# Antibody Fv design against a Streptococcus CHAP domain-containing protein

Target sequence: MPRLSLLGQGNGGDWAASARRAGFRVGSTPQVGAIACWTDGGYGHVGVVTHVDSHKRIQIQESNYAGQRYIANFRGWFDPTIAQGTVSYIYPN

Starting Fv: VH: EVQLLESGPGLVKPSQTLSLTCTVSGGSISSDDYHWSWIRQHPGKGLEWIGYIMYTGIAIYNPSLKSRVAMSVDTSKNQFSLTLSSVTAADTAVYYCARLVNSYRALDIWGQGTLVTVSS VL: DIQMTQSPSSLSASVGDRVTIACRASQSVGSLLNWYQQKPGKAPKLLIYAAKYLESGVPSRFSGSGSGTDFTLTISSVRPEDFATYFCQQAGNPPLTFGQGTKVDIK

Co-folded model of the target and the binder:
């Protein structure tokens, strides 16, 4: 299972490319334990997927949401596909 | 049908604390699909989001008000509350509570609003 | 903070007119843009969520479009009950912010 600390290169937008270089699979389907990544003009955001109902309904734990510096579930069930940027997932293994 | 209703004093003196409670009926406040929000509307002006609280007690506040605002939730009473400290005349507004739909962060159900006037 | 700018600030229309209201965000909000209608003395009412989806019970003459920074609310044929103030609201990044409003008056 990838950890956020193991992928500490660049911003969130760079995390998918870094994960591929490190040999992790990256895809478009959410999975519990995966790292969700959003691109935002090269400055992205990441969170660890904790619950999946569908491609459009997940829960995550994240930091730096709304200026918050601790890790929590700030969003409940939300749609990851309509945020700024394109969502992708770094899979464990 | 879910309904929200604001309650609290309509007149507050400068430097005191404004306190409002929103009662949720027709549905549970304890939900991962919704957050519980406060918004205010100044006379003749637009809307200002104050913040939201999750039923777990985690809250996100507008940075413009963060030093003076606190929110709380009481799941046993199906209520959430707002306090705003050290009020001035600039805090005179209609205060709304509203349900925030987590999926797209829209305010789909609003209370009727309550006018709070800050005056000596 | 993401600033939301609506244009025009007000307009006059006759029943049956097509009304178009623009909303621009100071930075991209993806599709996280919502529209509200407010009549005097009433709370705002959600019309459109996620840029283009109609809230339940909203007439099909209302439509929304756009993504990123530029968004439009359209009323295809204005009815007497549509004379109100309209607000856009971004949800791309907290704090949630609203446009200053567009008042639609009868001509």
């Amino acid at each position: 299972m990838p950890r956020l600390s193991l992928l500490g290169q660049g911003n969130g937008g760079d995390w998918a490319a870094s994960a591929r270089r490190a040999g992790f699979r990256v895809g478009s389907t959410p999975q519990v334990g995966a790292i969700a990544c959003w691109t935002d003009g090269g400055y992205g955001h990441v969170g660890v997927v904790t619950h999946v109902d569908s491609h459009k309904r997940i829960q995550i734990q994240e930091s730096n949401y709304a200026g918050q510096r601790y890790i929590a579930n700030f969003r409940g069930w939300f749609d990851p596909t309509i945020a700024q940027g394109t969502v992708s997932y770094i899979y464990p293994n | 049908e879910v309904q929200l209703l604001e309650s609290g004093p309509g007149l507050v003196k400068p430097s005191q604390t404004l306190s409002l409670t929103c009662t949720v009926s027709g549905g549970s406040i304890s939900s991962d699909d919704y957050h519980w929000s406060w918004i205010r509307q100044h006379p003749g002006k637009g809307l200002e989001w104050i913040g939201y609280i999750m039923y777990t007690g985690i809250a996100i506040y507008n940075p413009s008000l963060k030093s003076r605002v606190a929110m709380s939730v009481d799941t046993s009473k199906n209520q959430f509350s707002l306090t705003l400290s050290s009020v001035t005349a600039a805090d005179t507004a209609v205060y709304y509570c509203a349900r925030l739909v987590n999926s797209y962060r829209a305010l789909d159900i609003w209370g009727q609003g309550t006018l709070v006037t800050v005056s000596s | 903070d993401i600033q939301m700018t609506q244009s025009p600030s007000s307009l006059s229309a006759s029943v049956g007119d097509r009304v178009t209201i623009a909303c621009r965000a100071s930075q991209s909000v993806g599709s996280l843009l919502n529209w509200y209608q407010q009549k005097p003395g009433k709370a705002p009412k959600l019309l459109i969520y996620a840029a283009k989806y109609l809230e339940s019970g909203v007439p099909s003459r209302f439509s929304g479009s756009g993504s990123g920074t530029d968004f439009t609310l359209t009323i295809s044929s204005v009815r007497p009950e549509d004379f109100a103030t309209y607000f856009c609201q971004q949800a791309g990044n907290p704090p949630l912010t609203f446009g200053q409003g567009t008042k639609v008056d009868i001509k």

The site is mostly loop: K56, Y65, A66, Q68, Y70, the stretch from A72 to D79, I82 and A83, joined by the strand residues R57 and Q59. Target residues carry no prefix, while H: and L: mark the antibody's heavy and light chains, each numbered sequentially rather than by an antibody scheme.

All structures and changes in binding described here come from computation, not experiment. Each round makes an edit to the parent sequence, the best design up to that point, and is judged against it.

## The Y65 loop and R57

Round 1 tries L:P94L in CDR-L3, which is predicted to be harmful. The proline rests against both Y65 and A66, whereas leucine keeps only Y65. The compact, rigid ring probably suits this surface and may also hold the loop in shape.

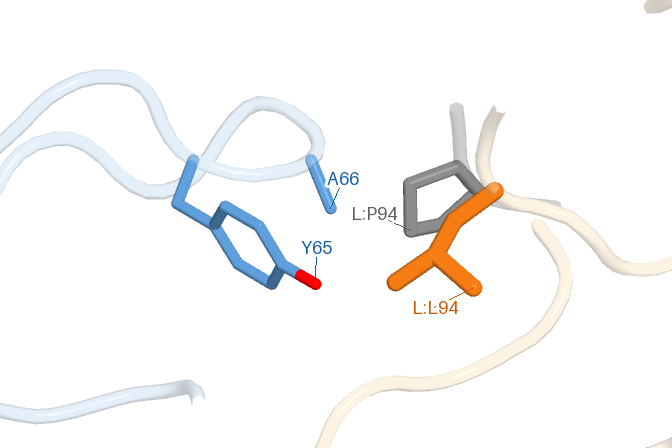
L:P94L beside Y65 and A66, with the old side chain in gray, the new one in orange and target residues in blue. Here and below, any dashes link polar atoms that lie close in one sampled model; a bond that most other predictions lack is treated as absent in the text.

In round 2, H:D33E in CDR-H1 is predicted to be very harmful. The aspartate forms a salt bridge with R57, but the glutamate variant cannot be placed on the target with confidence. Since the charge is unchanged, the position seems to need aspartate's short reach as well.

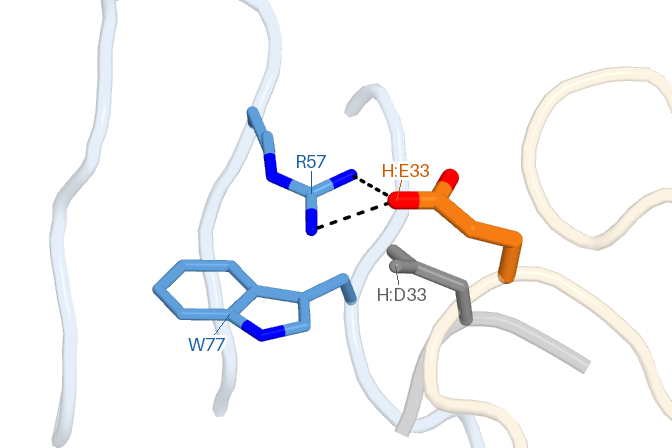
H:D33E with target residues R57 and W77.

Round 3 brings H:R105Y to CDR-H3, and the prediction is that it is harmful. Arginine only grazes Y65 and R75. Tyrosine makes a hydrogen bond to Y65, and H:H35 gains one to the F74 backbone. These apparent gains leave the decline unexplained, and the arginine stays.

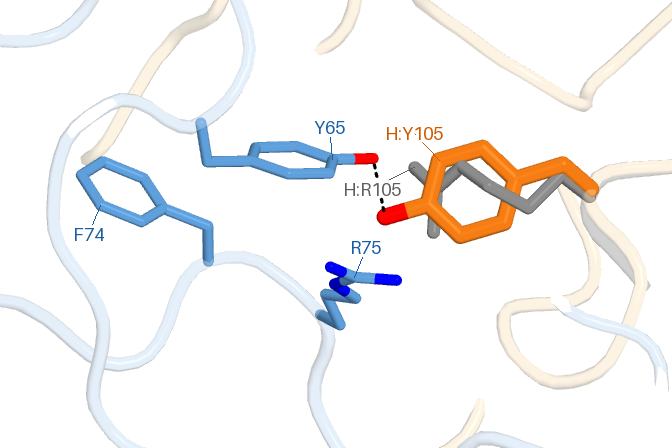
H:R105Y with target residues Y65, F74 and R75.

## F74, R75 and the neighbouring loop

H:M54L, the CDR-H2 edit of round 4, is predicted to be harmless, though no improvement. Leucine lies against F74 as methionine does, so one nonpolar side chain appears to stand in for the other. H:Y52 loses its hydrogen bond to the F74 backbone at no evident net cost. The parent sequence keeps methionine.

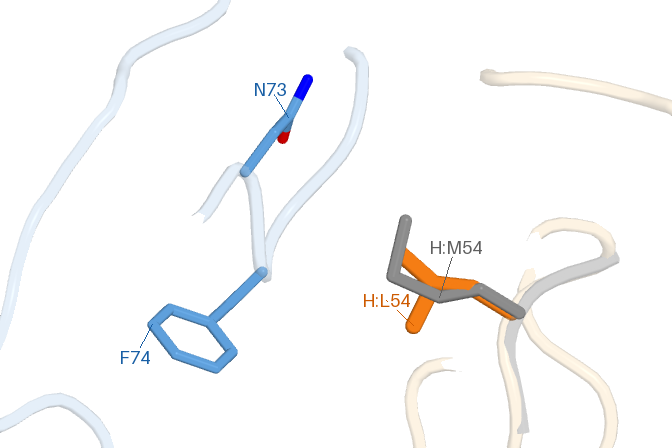
H:M54L with target residues N73 and F74.

Round 5 tests L:P94R, predicted to be severely harmful. Proline's contact with Y65 and A66 gives way to a complex with no reliable arrangement. Like leucine, arginine is larger and removes the ring's restraint on the backbone, and its charge may add to the mismatch with this uncharged patch.

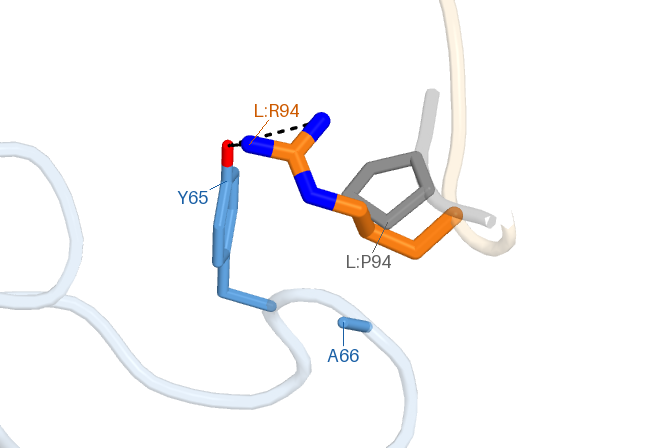
L:P94R with target residues Y65 and A66.

For round 6 the edit is H:N102D in CDR-H3, and it is predicted to be highly harmful. Asparagine hydrogen-bonds to the R75 backbone, while the aspartate variant has no dependable binding geometry. The two residues are nearly the same size, which suggests that the loss of the amide's hydrogen-bond donor, or the new negative charge, is responsible.

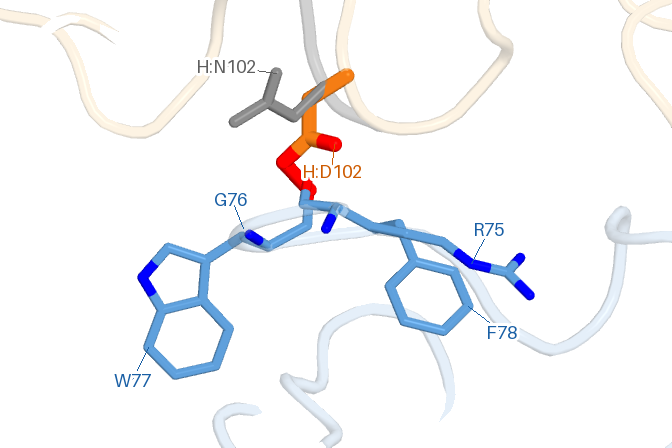
H:N102D with target residues R75, G76, W77 and F78.

## The R57 and F78 patch and the F74 surface

Round 7 introduces H:S103L in CDR-H3, which is predicted to be helpful. Serine makes only glancing contact with W77, F78, D79 and I82. Leucine settles against R57, F78 and D79, probably covering the aromatic ring and the nonpolar parts of its charged neighbours. This variant becomes the parent sequence.

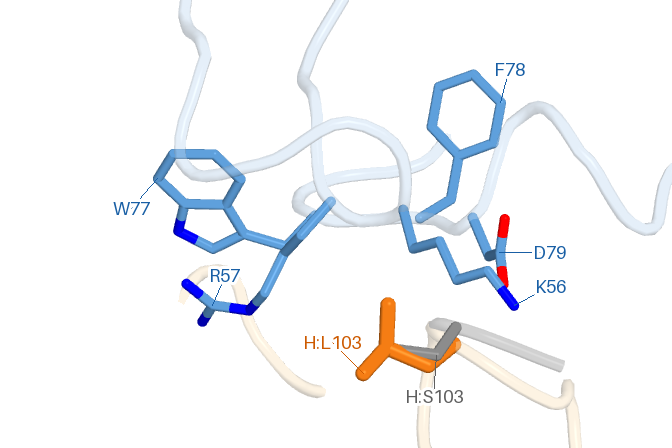
H:S103L with target residues K56, R57, W77, F78 and D79.

In CDR-H2, round 8's H:I60M is predicted to be harmful. Isoleucine touches A66, Q68 and F74. Methionine keeps these and reaches Y65, to which H:R105 also gains a hydrogen bond. The wider contact does not account for the result, although trading a branched side chain for a flexible one could carry a cost.

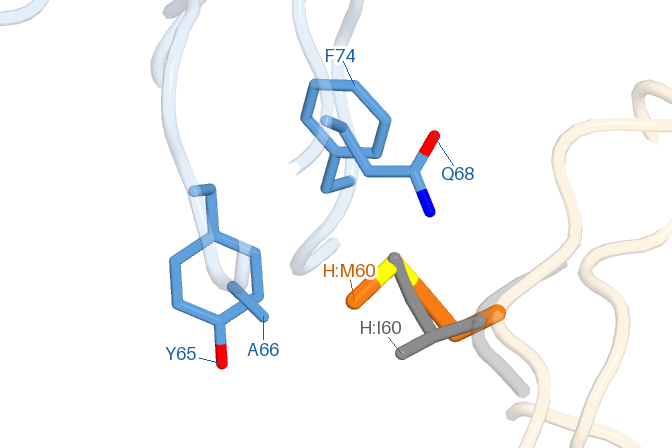
H:I60M with target residues Y65, A66, Q68 and F74.

Round 9 makes the edit H:D33Y, and the predicted effect is very harmful. Tyrosine cannot reproduce the salt bridge to R57, and how the variant would sit is uncertain. Together with the glutamate result, this points to a need for both a negative charge and a short side chain.

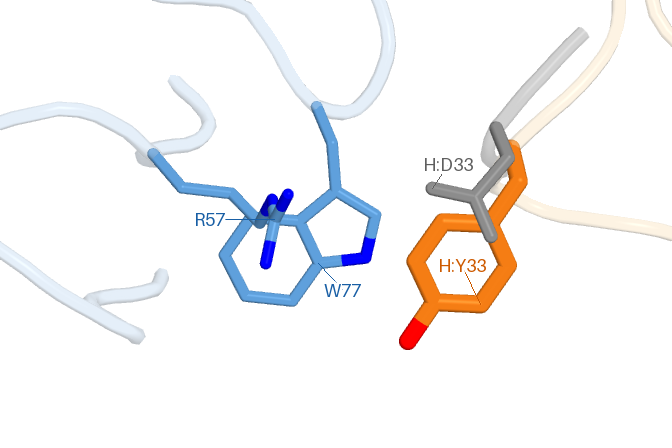
H:D33Y with target residues R57 and W77.

H:I58Y follows in round 10 and is predicted to be strongly harmful. The CDR-H2 isoleucine leans on F74, but with tyrosine no trustworthy complex emerges. The space beside F74 may be too tight for a large ring.

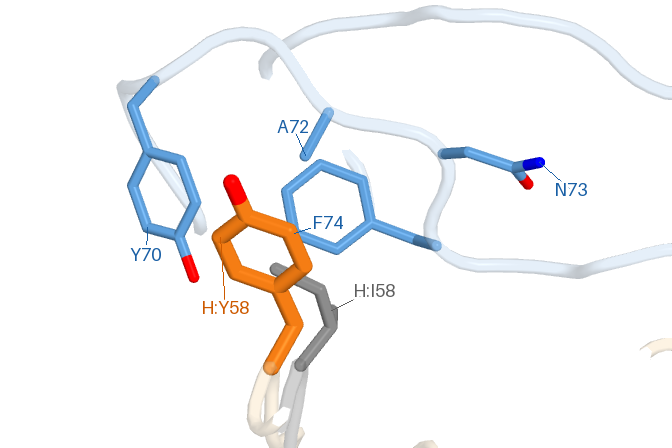
H:I58Y with target residues Y70, A72, N73 and F74.

## CDR-H3 along R75 to D79

Round 11 tries H:N102K, predicted to be severely harmful. In the current parent sequence, the asparagine only brushes the stretch from R75 to F78, yet lysine leaves the Fv without a well-defined position. Its length, or its positive charge near R75, could be the cause.

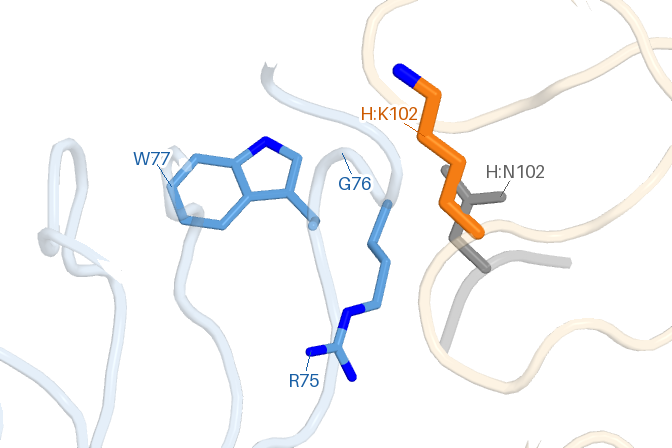
H:N102K with target residues R75, G76 and W77.

With H:N102M in round 12, the prediction is again very harmful. Methionine presses against R75 where asparagine is in light contact, and H:R105 gains a hydrogen bond to Y65, but H:L103 loses its contact with R57. The longer side chain may disturb how the loop sits, even without a charge.

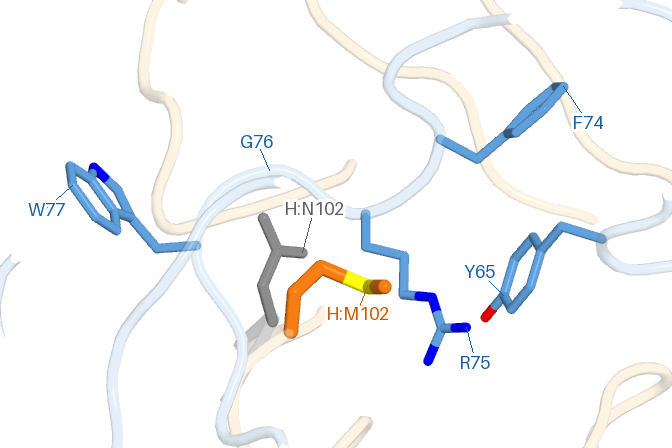
H:N102M with target residues Y65, F74, R75, G76 and W77.

The edit in round 13, H:L103K, is predicted to be highly harmful. Of leucine's partners R57, F78 and D79, lysine retains only D79. That nearby acid evidently does not compensate, perhaps because lysine leaves F78 uncovered and brings a positive charge close to R57.

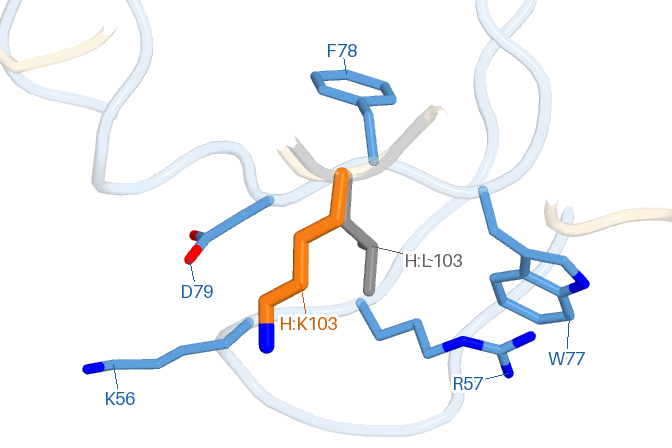
H:L103K with target residues K56, R57, W77, F78 and D79.

Round 14 examines H:N102W, which is predicted to be strongly harmful. Asparagine's light touch on R75 to F78 is replaced by a complex too uncertain to interpret. Acidic, basic, nonpolar and aromatic replacements all fare badly here, suggesting that the position needs a small, neutral, polar residue.

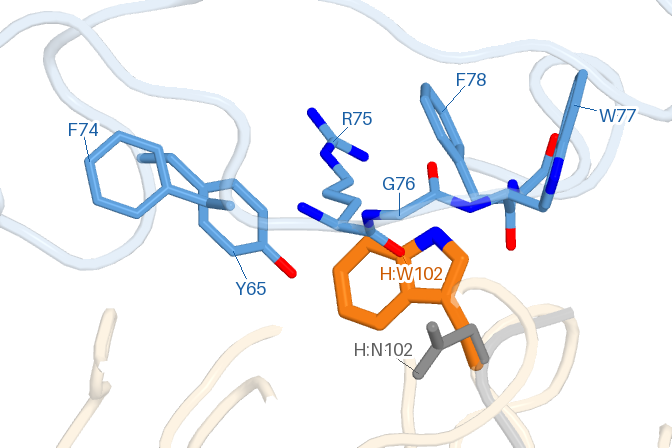
H:N102W, laid onto the earlier design's pose, with target residues Y65, F74, R75, G76, W77 and F78.

## The CDR-L1 and CDR-H2 contacts

In round 15, L:L32I in CDR-L1 is predicted to be helpful. Both isomers lie against I82 and A83, so the contacts alone do not explain the gain. Branching closer to the backbone may fit this small nonpolar patch better or steady the loop. The edit joins H:S103L in the parent sequence.

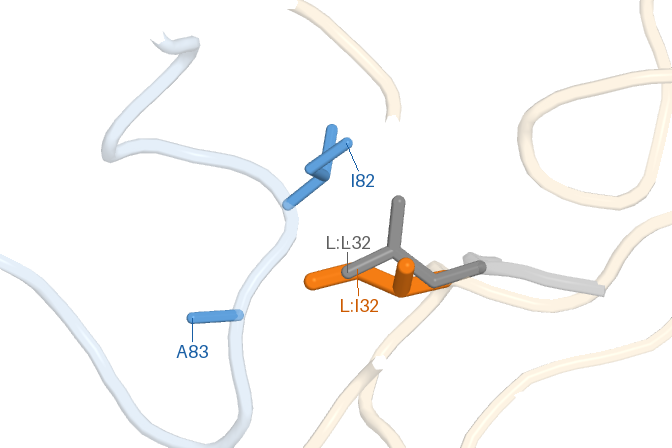
L:L32I with target residues I82 and A83.

Round 16 tests H:I58V, predicted to be harmless but of no clear benefit. Valine preserves the contact with F74, and H:D32 gains contact with W77. Given the tyrosine result, the position seems to accept compact, branched side chains more readily than bulk. Isoleucine is retained.

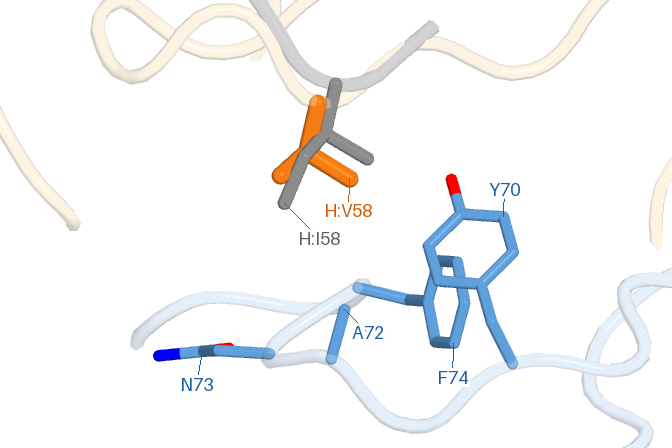
H:I58V with target residues Y70, A72, N73 and F74.

H:M54F, in round 17, is predicted to be helpful. By now the methionine rests on G76 rather than F74, and phenylalanine does the same. Glycine leaves its backbone exposed, and a flat ring plausibly covers that better than an aliphatic chain, though leucine was tested only in an earlier parent sequence. The edit is carried forward.

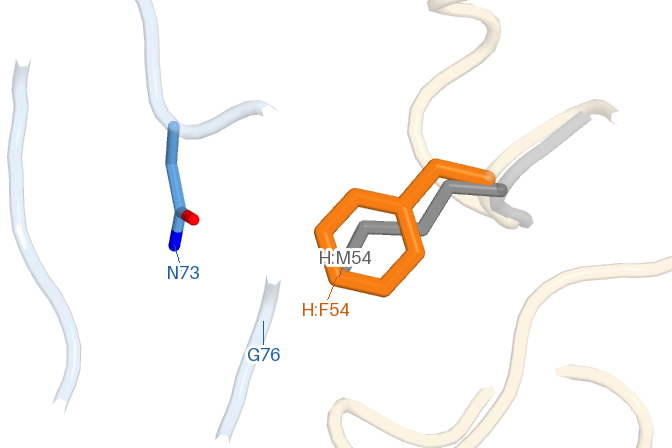
H:M54F with target residues N73 and G76.

## The final design

The best design combines H:S103L, L:L32I and H:M54F. It is predicted to bind far better than the starting Fv, and its interface is modelled with confidence.

Final Fv: VH: EVQLLESGPGLVKPSQTLSLTCTVSGGSISSDDYHWSWIRQHPGKGLEWIGYIFYTGIAIYNPSLKSRVAMSVDTSKNQFSLTLSSVTAADTAVYYCARLVNLYRALDIWGQGTLVTVSS VL: DIQMTQSPSSLSASVGDRVTIACRASQSVGSILNWYQQKPGKAPKLLIYAAKYLESGVPSRFSGSGSGTDFTLTISSVRPEDFATYFCQQAGNPPLTFGQGTKVDIK

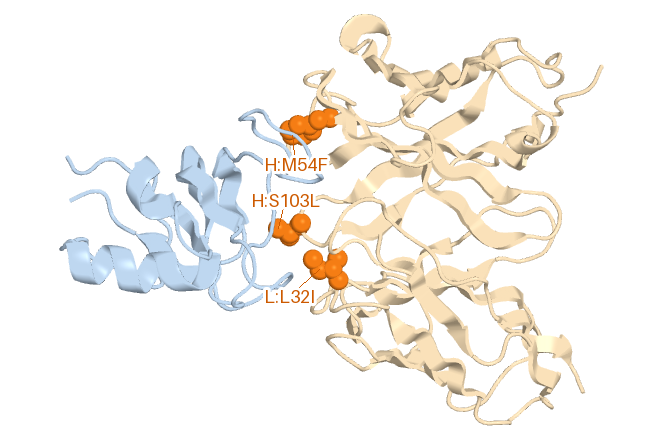
The whole final complex, with the target in pale blue, the Fv in pale orange and side chains that differ from the start as orange spheres.

## What the target wants from a binder

The predictions favor a polar core that stays in place. H:D33 supplies a short acid for R57, and H:N102 a small neutral amide that, in the final model, hydrogen-bonds to the R75 backbone. H:D32 bonds to Q59, H:H35 to the F74 backbone and H:R105 to Y65. Backbone-to-backbone hydrogen bonds join H:D32 to W77, H:L103 to W77 and D79, and L:S31 to I82. Of these, H:D32, H:H35 and L:S31 are never edited, so their tolerance is unknown.

Around that core, the predicted gains come from nonpolar side chains matched to the local shape: leucine at H:103 against R57, F78 and D79, isoleucine at L:32 against I82 and A83, and phenylalanine at H:54 over G76. The models also favor isoleucine or valine at H:58 beside F74, isoleucine at H:60 against A66 and Q68, and proline at L:94 against Y65 and A66.

They argue against longer side chains at H:33, added size or charge at H:102, lysine at H:103, a bulky ring at H:58, and leucine or arginine at L:94. Extra contacts alone are a poor guide, since H:R105Y and H:I60M both add them and are still predicted to weaken binding.